Designing a nanobody against 7,8-dihydroneopterin aldolase

Target, 7,8-dihydroneopterin aldolase from Clostridia: MDRIKITGLRVFAYHGVLDREQEEGQPFVLDLILGVDLEKPCRTDQVEDTINYAEVCDVVRDAMTGCKYRLIERAAQEVASKLLRKYEDLEEVTVILKKPRAPIPADFEMVAVEITRRREGIHHA

Starting nanobody, numbered sequentially along the chain: QLQLVESGGGLVQAGGSMRLSCAASRNIRDFAVGWHRQAPGKQRELVAKIQGLKTNYADSVKGRFTISRDNTKNTVYLQMNSLKVEDTAVYYCAAYDPFEEEEYWGQGTQVTVSS

This is the structural model for those sequences.
């Protein structure tokens, strides 16, 4: 499966369990891995035949700043859902959402969640 | 690595209005950006600050000054209305990068309010 990768996307946002986190905000860093067939744009050299990564960055920023979630898992899920909804050709998305300044009394470099979501072909609900 | 250039300063009559601009050499969407001022013989003071959707103002300027930004132009503005002689100062733009934890300052622009 071909992939488009966006690494180190920086977004200042307000997700967190603590009131201080939701009021003051903090830096987040995202990596995105977009599973998509790139055969056509590789042949045609046309921007309309691929997923525009500049647009992806805007969608991700909107998802990260449009709501305040308690959990970065939930924020990552929202990012994945919006990308799959917007891009019909997107087969799979991996979202790595990093929280470099997690307010936890522990000695670590950062906390992150990594989720992968795939386009469903048939719904049973 | 980040340059900040203030503009829009000058001479204005008391009661007048003026808009300051702080143009950044690159994207500062996620930075904390503030306007500071320093009158002769006084300490530099924070006037207004913007980060994300949050704005803060010094009590002396509330209701008269408005900070805003245009991320498409990498520019932060300070709209100053109902200007007073005591607003006379050099106004500095400062930006804080929350990712690299670095602070940047412009060279300042003079604002003079005449009575």
């Amino acid at each position: 499966m071909d992939r488009i990768k966006i690494t180190g996307l920086r977004v200042f946002a307000y997700h967190g369990v603590l009131d201080r986190e939701q009021e003051e905000g903090q830096p987040f860093v995202l990596d995105l891995i977009l599973g998509v067939d790139l055969e056509k744009p590789c042949r045609t050299d046309q921007v309309e035949d691929t997923i525009n990564y500049a647009e992806v960055c805007d969608v991700v920023r909107d998802a990260m700043t449009g709501c305040k979630y308690r959990l970065i898992e939930r924020a990552a899920q929202e990012v994945a859902s919006k990308l799959l909804r917007k891009y019909e050709d997107l087969e799979e998305v991996t979202v790595i959402l990093k929280k470099p300044r997690a307010p936890i009394p522990a000695d670590f470099e950062m906390v992150a969640v990594e989720i992968t979501r795939r386009r469903e072909g048939i719904h049973h609900a | 690595q980040l340059q900040l250039v203030e503009s829009g300063g000058g001479l204005v009559q008391a009661g007048g209005s003026m808009r300051l601009s702080c143009a950044a050499s690159r994207n500062i969407r996620d930075f904390a950006v503030g306007w500071h001022r320093q009158a002769p013989g006084k300490q530099r003071e924070l006037v207004a600050k913007i980060q994300g959707l949050k704005t803060n103002y010094a009590d002396s300027v509330k209701g008269r000054f408005t900070i805003s930004r245009d991320n498409t132009k990498n520019t932060v503005y300070l709209q100053m209305n109902s200007l007073k002689v005591e607003d006379t100062a050099v106004y500095y733009c400062a930006a804080y990068d929350p990712f690299e934890e670095e602070e940047y300052w412009g060279q300042g622009t003079q604002v003079t309010v005449s009575s």

All structures and binding changes described here were computed, and none was measured.

1. The first step was G52V/K54G/P98F. In the binder's CDR2, Gly52 grazed target Tyr14, and Lys54 grazed target Tyr14, Glu23 and Glu24. In CDR3, Pro98 rested on target Phe12 and hydrogen-bonded through its backbone to target Arg101. The mutant's predicted binding was diminished, so the starting sequence remained the working design. No reliable pose emerged. Losing the rigid proline may have loosened CDR3, but the CDR2 changes could also have been responsible.

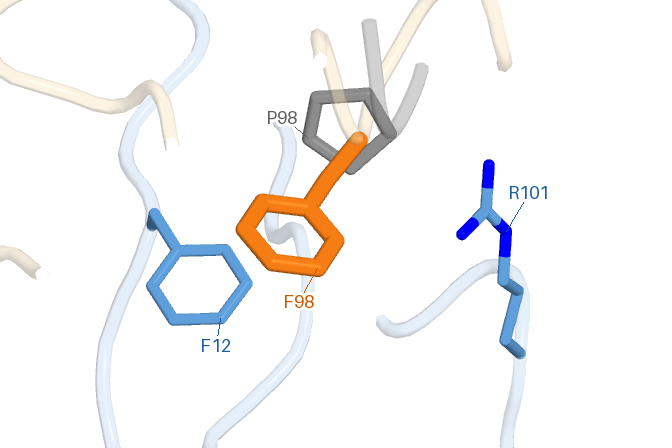
P98F beside target Phe12 and Arg101, with the old side chain in gray, the new one in orange and target residues in blue. Here and below, any dashes link polar atoms that lie close in one sampled model; only those that persist from model to model count as bonds in the text.

2. F31Y/K54W/P98F replaced the same proline and lysine, along with CDR1's Phe31, which had no consistent contact with the target. Modeling suggested that the binder lost affinity, and the changes were dropped. Its placement was again uncertain. Suspicion fell on the shared P98F, although neither step tested it alone.

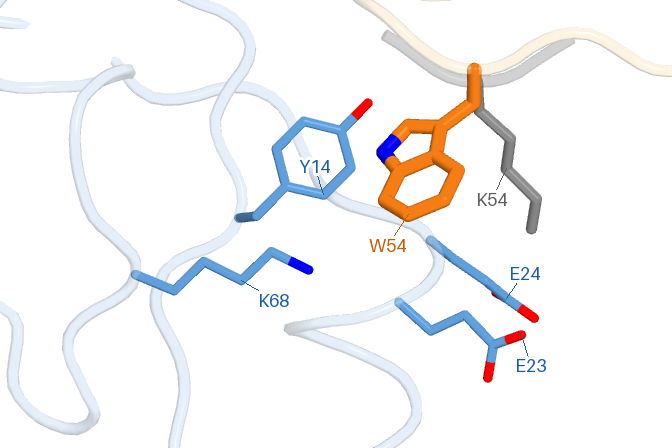
K54W laid onto the earlier design's pose, near target Tyr14, Glu23, Glu24 and Lys68.

3. D97E lengthened a CDR3 aspartate that only brushed target Arg10. The change was predicted to be affinity-reducing and was not kept. There was no dependable pose, and so faint an original contact did not explain the loss. Since the charge was unchanged, the shorter side chain may have mattered for the loop's shape.

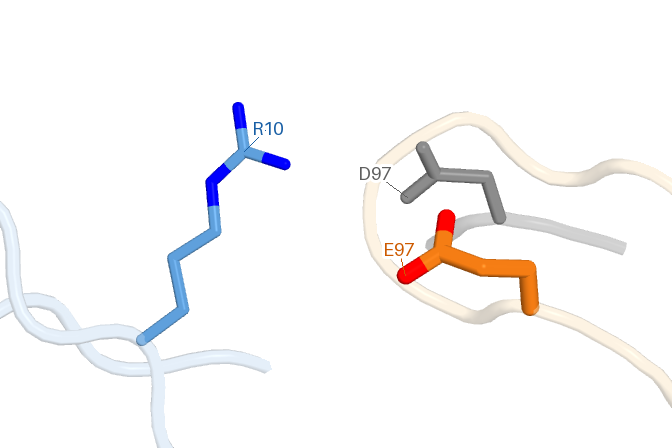
D97E next to target Arg10.

4. Q51F/P98F put aromatic rings in place of two binder residues that lay against target Phe12. Gln51 also made a backbone hydrogen bond to target Tyr14. Carrying these changes, the binder formed a weaker predicted interaction than the working design, which stayed as it was. The variant could not be placed with confidence. The rings may have been too bulky for the space around target Phe12.

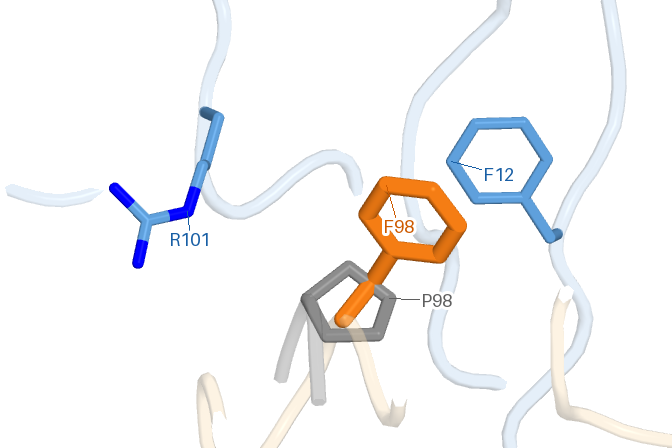
P98F with target Phe12 and Arg101.

5. F99V shrank the CDR3 phenylalanine that lay across Arg10, Val11, Pro27 and Val29 on the target's strands. Computed binding fell for this mutant, and Phe99 was retained. No convincing pose was found. Valine is hydrophobic too, but it was probably too short to cover the patch that the flat ring had spanned.

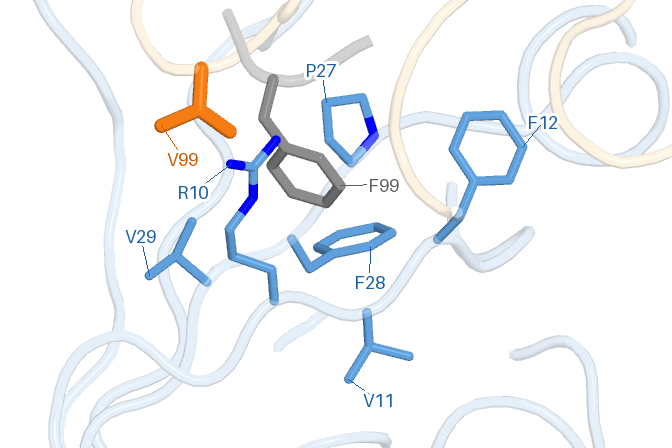
F99V among target Arg10, Val11, Phe12, Pro27, Phe28 and Val29.

6. F99E/E101F replaced that same phenylalanine and the binder's Glu101, which leaned on target Arg101 and formed a salt bridge with it. Modeling indicated a loss of affinity, and both changes were discarded. The bound arrangement was unclear. Plausibly a charge suited the largely nonpolar patch poorly, while a ring could not replace the salt bridge, but the two effects were not separated.

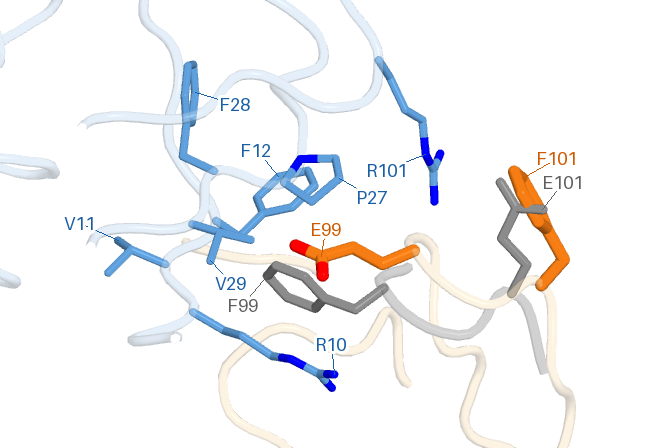
F99E/E101F laid onto the earlier design's pose, with target residues including Arg10, Val11, Pro27 and Arg101.

7. D30N/G52S changed CDR1's Asp30, which touched target Val11 and Phe12 and hydrogen-bonded to the latter's backbone, and Gly52, at the edge of target Tyr14. The pair was predicted to be affinity-enhancing and entered the working design. Asn30 hydrogen-bonded to the backbone of target Arg10 and Phe12 while staying against Val11, and Ser52 lightly touched target Phe12, Tyr14 and Thr65. Binder Arg29 also gained a salt bridge to target Asp58. An amide can donate as well as accept hydrogen bonds, which may have suited the strand's backbone better than a carboxylate, though the serine could have contributed.

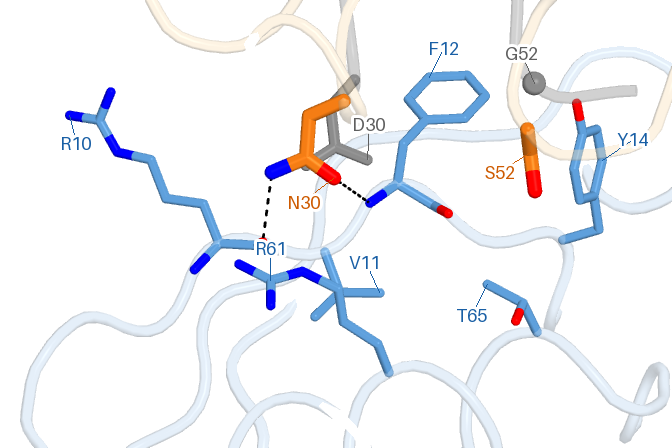
D30N/G52S with target Arg10, Val11, Phe12, Tyr14, Arg61 and Thr65.

8. R29W replaced the CDR1 arginine that paired with target Asp58 but also pressed against the like-charged Arg61 on a target helix. With this change, the modeled interaction was stronger than that of the working design, so it was carried forward. Trp29 lay against target Arg61, and the salt bridge was gone. Relief of repulsion, together with an aromatic ring's liking for a nearby cation, probably outweighed that loss.

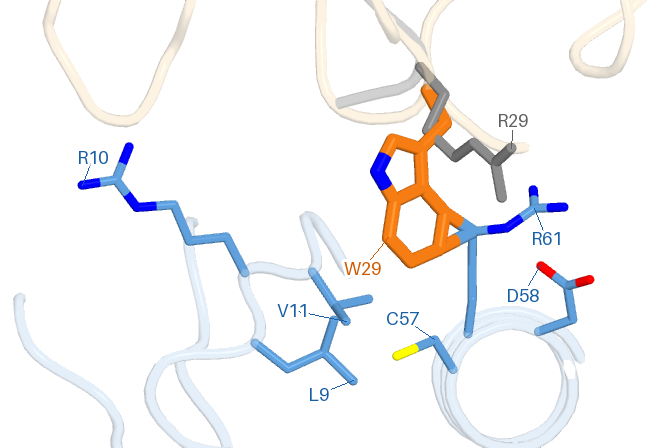
R29W near target residues including Val11, Asp58 and Arg61.

9. F31D/A32G/K54H altered two CDR1 residues with no lasting target contact, plus Lys54, which by then sat against target Tyr14 and hydrogen-bonded to the backbone of target Glu23. The mutant's predicted binding was enhanced, and all three changes were kept. His54 stayed on target Tyr14 without the hydrogen bond, while Asp31 and Gly32 still made no regular contact. The contacts did not clearly explain the gain. Ring-to-ring packing or a shift in CDR1 shape could have played a part.

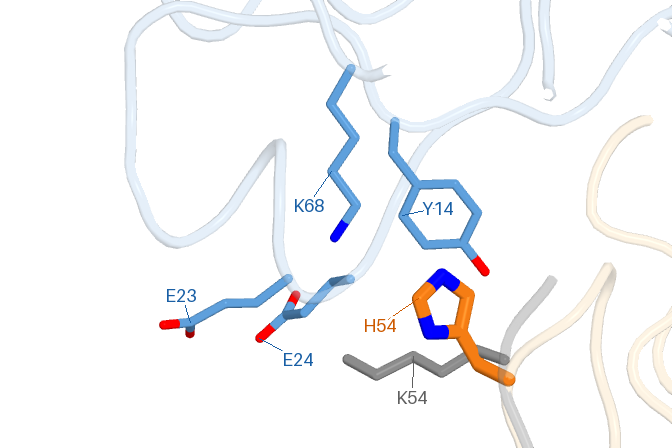
K54H beside target Tyr14, Glu23, Glu24 and Lys68.

10. S52I/L53G changed Ser52, now settled against target Tyr14, and its CDR2 neighbor Leu53, which had no stable target contact. Modeling suggested that the binder gained affinity, and this became the working design. Ile52 reached across target Phe12, Tyr14 and Thr65, while Gly53 remained uninvolved. The larger nonpolar side chain likely filled this space better, though the glycine may have helped the loop adjust.

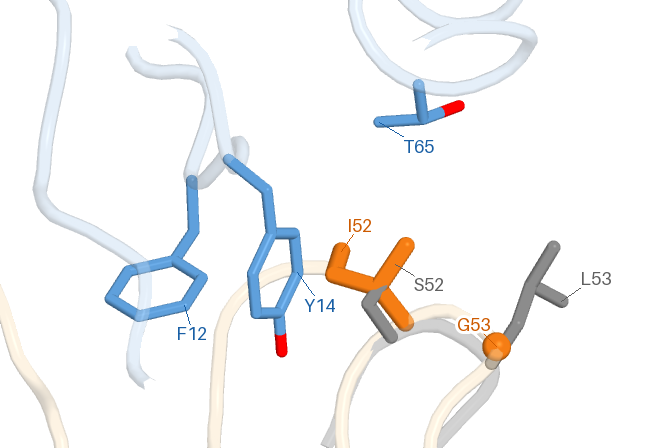
S52I/L53G with target Phe12, Tyr14 and Thr65.

11. Q51L made a nonpolar residue of the CDR2 glutamine resting on target Phe12. The change was predicted to be strongly affinity-reducing and was rejected. Leu51 still met target Phe12, but binder Ile52 lost its packing against target Tyr14 and gained a backbone hydrogen bond to it. Leucine may therefore have shifted the loop at its neighbor's expense.

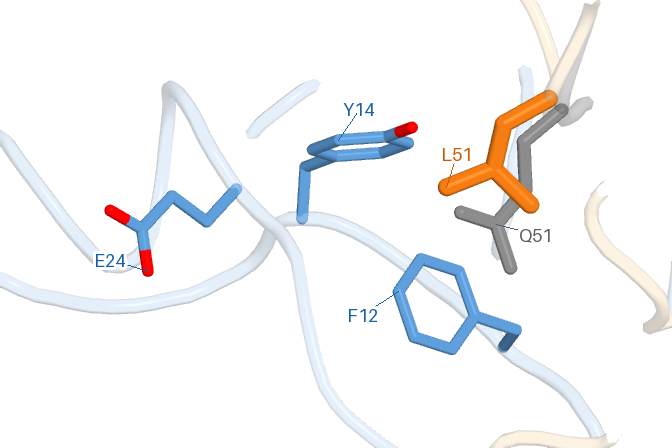
Q51L near target Phe12, Tyr14 and Glu24.

12. Q51L/I52V repeated that change beside target Phe12 and also trimmed the isoleucine spanning target Phe12, Tyr14 and Thr65. Carrying both, the binder formed a weaker computed interaction than the working design, and neither was kept. Leu51 touched target Phe12 and made a backbone hydrogen bond to target Tyr14. Val52 kept the isoleucine's partners, but binder Phe99 lost a contact it had acquired with target Phe28. The drop was smaller than with Q51L alone, so valine may have partly accommodated the leucine.

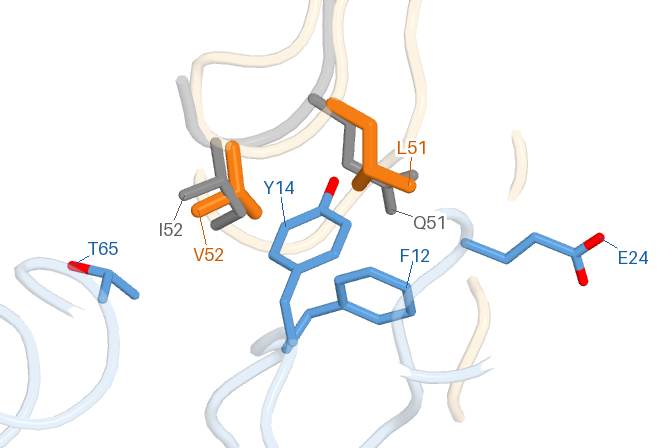
Q51L/I52V with target Phe12, Tyr14, Glu24 and Thr65.

13. P98S/F99G replaced the proline that met target Phe12 and Arg101 and the phenylalanine that now covered target Arg10, Val11, Pro27 and Phe28. Predicted binding was greatly diminished in this mutant, which was set aside. No trustworthy pose remained. The pair probably cost CDR3 both its stiffness and its main nonpolar surface.

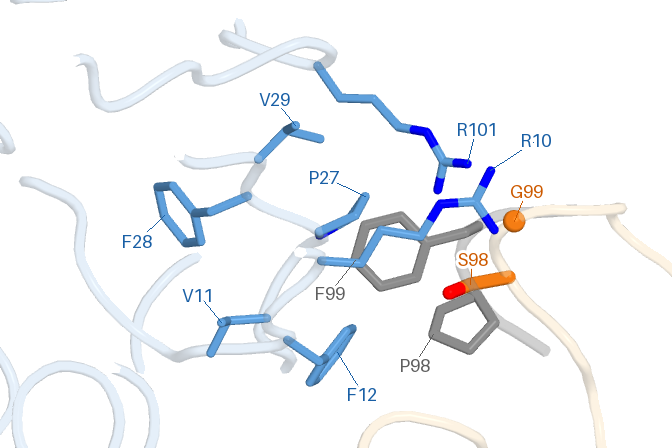
P98S/F99G laid onto the earlier design's pose, with target residues including Arg10, Phe12, Pro27, Phe28 and Arg101.

14. I52Y put a large aromatic side chain where isoleucine contacted target Phe12, Tyr14 and Thr65. Modeling pointed to a large loss of affinity, so Ile52 stayed. Tyr52 held on to target Thr65 alone. It was presumably too long and rigid to fit against the target's rings as the compact isoleucine had.

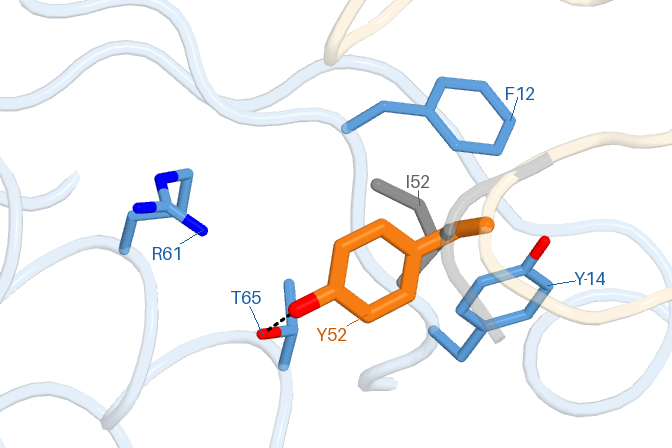
I52Y among target Phe12, Tyr14, Arg61 and Thr65.

15. F99H exchanged the ring lying on target Arg10, Val11, Pro27 and Phe28 for a smaller, more polar one. The prediction marked it as sharply affinity-reducing, and it was not adopted. The binder had no well-defined pose. Taken with the valine result, this suggested that the site needed both size and nonpolar character.

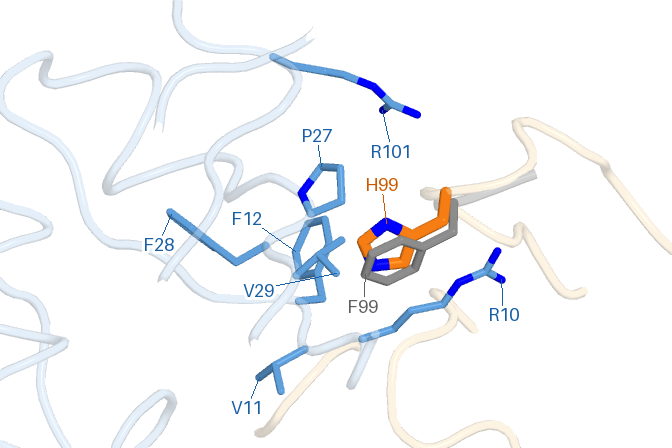
F99H laid onto the earlier design's pose, with target residues including Arg10, Val11, Pro27 and Phe28.

16. N30D/H54Y changed Asn30, which hydrogen-bonded to the backbone of target Arg10 and Phe12 and touched Val11 and Phe12, and His54, which lay on target Tyr14. With these changes, the predicted interaction was far weaker than that of the working design, and they were dropped. The variant could not be reliably positioned. Loss of the amide's hydrogen-bond donor would fit step 7, but the bulkier tyrosine could also have been to blame.

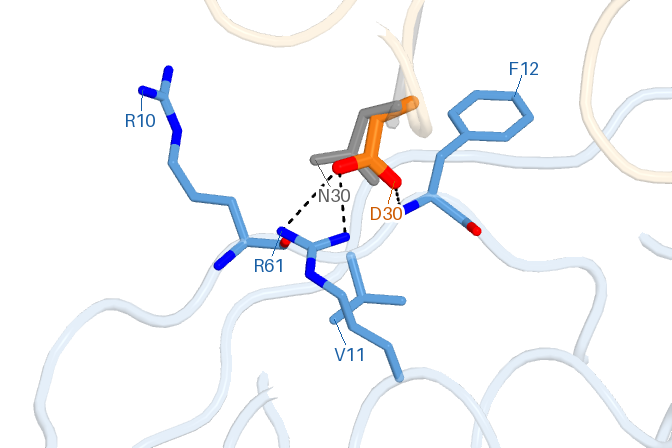
N30D beside target Arg10, Val11, Phe12 and Arg61.

The best design overall was the one from step 10, carrying R29W/D30N/F31D/A32G/G52I/L53G/K54H relative to the start. It was predicted to bind far better than the starting nanobody, with moderate confidence in the modeled interface.

Final sequence: QLQLVESGGGLVQAGGSMRLSCAASRNIWNDGVGWHRQAPGKQRELVAKIQIGHTNYADSVKGRFTISRDNTKNTVYLQMNSLKVEDTAVYYCAAYDPFEEEEYWGQGTQVTVSS

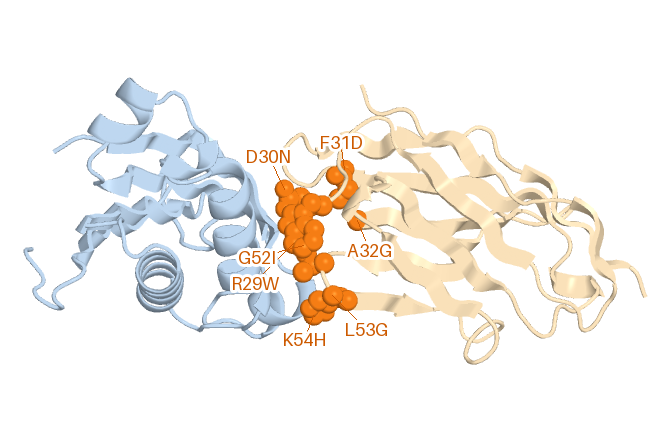
The whole final complex, with the target in pale blue, the binder in pale orange and the side chains that differ from the start as orange spheres.

The predictions favored a binder that gathered all three loops around the target's Arg10 to Phe12 strand and nearby Tyr14. In CDR1, they preferred tryptophan to arginine at position 29, facing target Arg61, and probably an amide at 30 to bond with the strand's backbone. In CDR2, they favored glutamine at 51 and a compact, branched nonpolar residue at 52 against target Phe12, Tyr14 and Thr65, with histidine at 54 also on Tyr14. The gains at 30, 52 and 54 all came with other changes, so their individual shares remained uncertain.

In CDR3, the predictions favored keeping a large nonpolar ring at 99, aspartate at 97 and probably proline at 98. Binder Glu100 and Glu101 supplied salt bridges to target Arg10 and Arg101, respectively, though neither was tested alone. The changes to avoid were smaller or more polar residues at 99, tyrosine at 52, leucine at 51 and glutamate at 97, along with every tested combination that removed Pro98.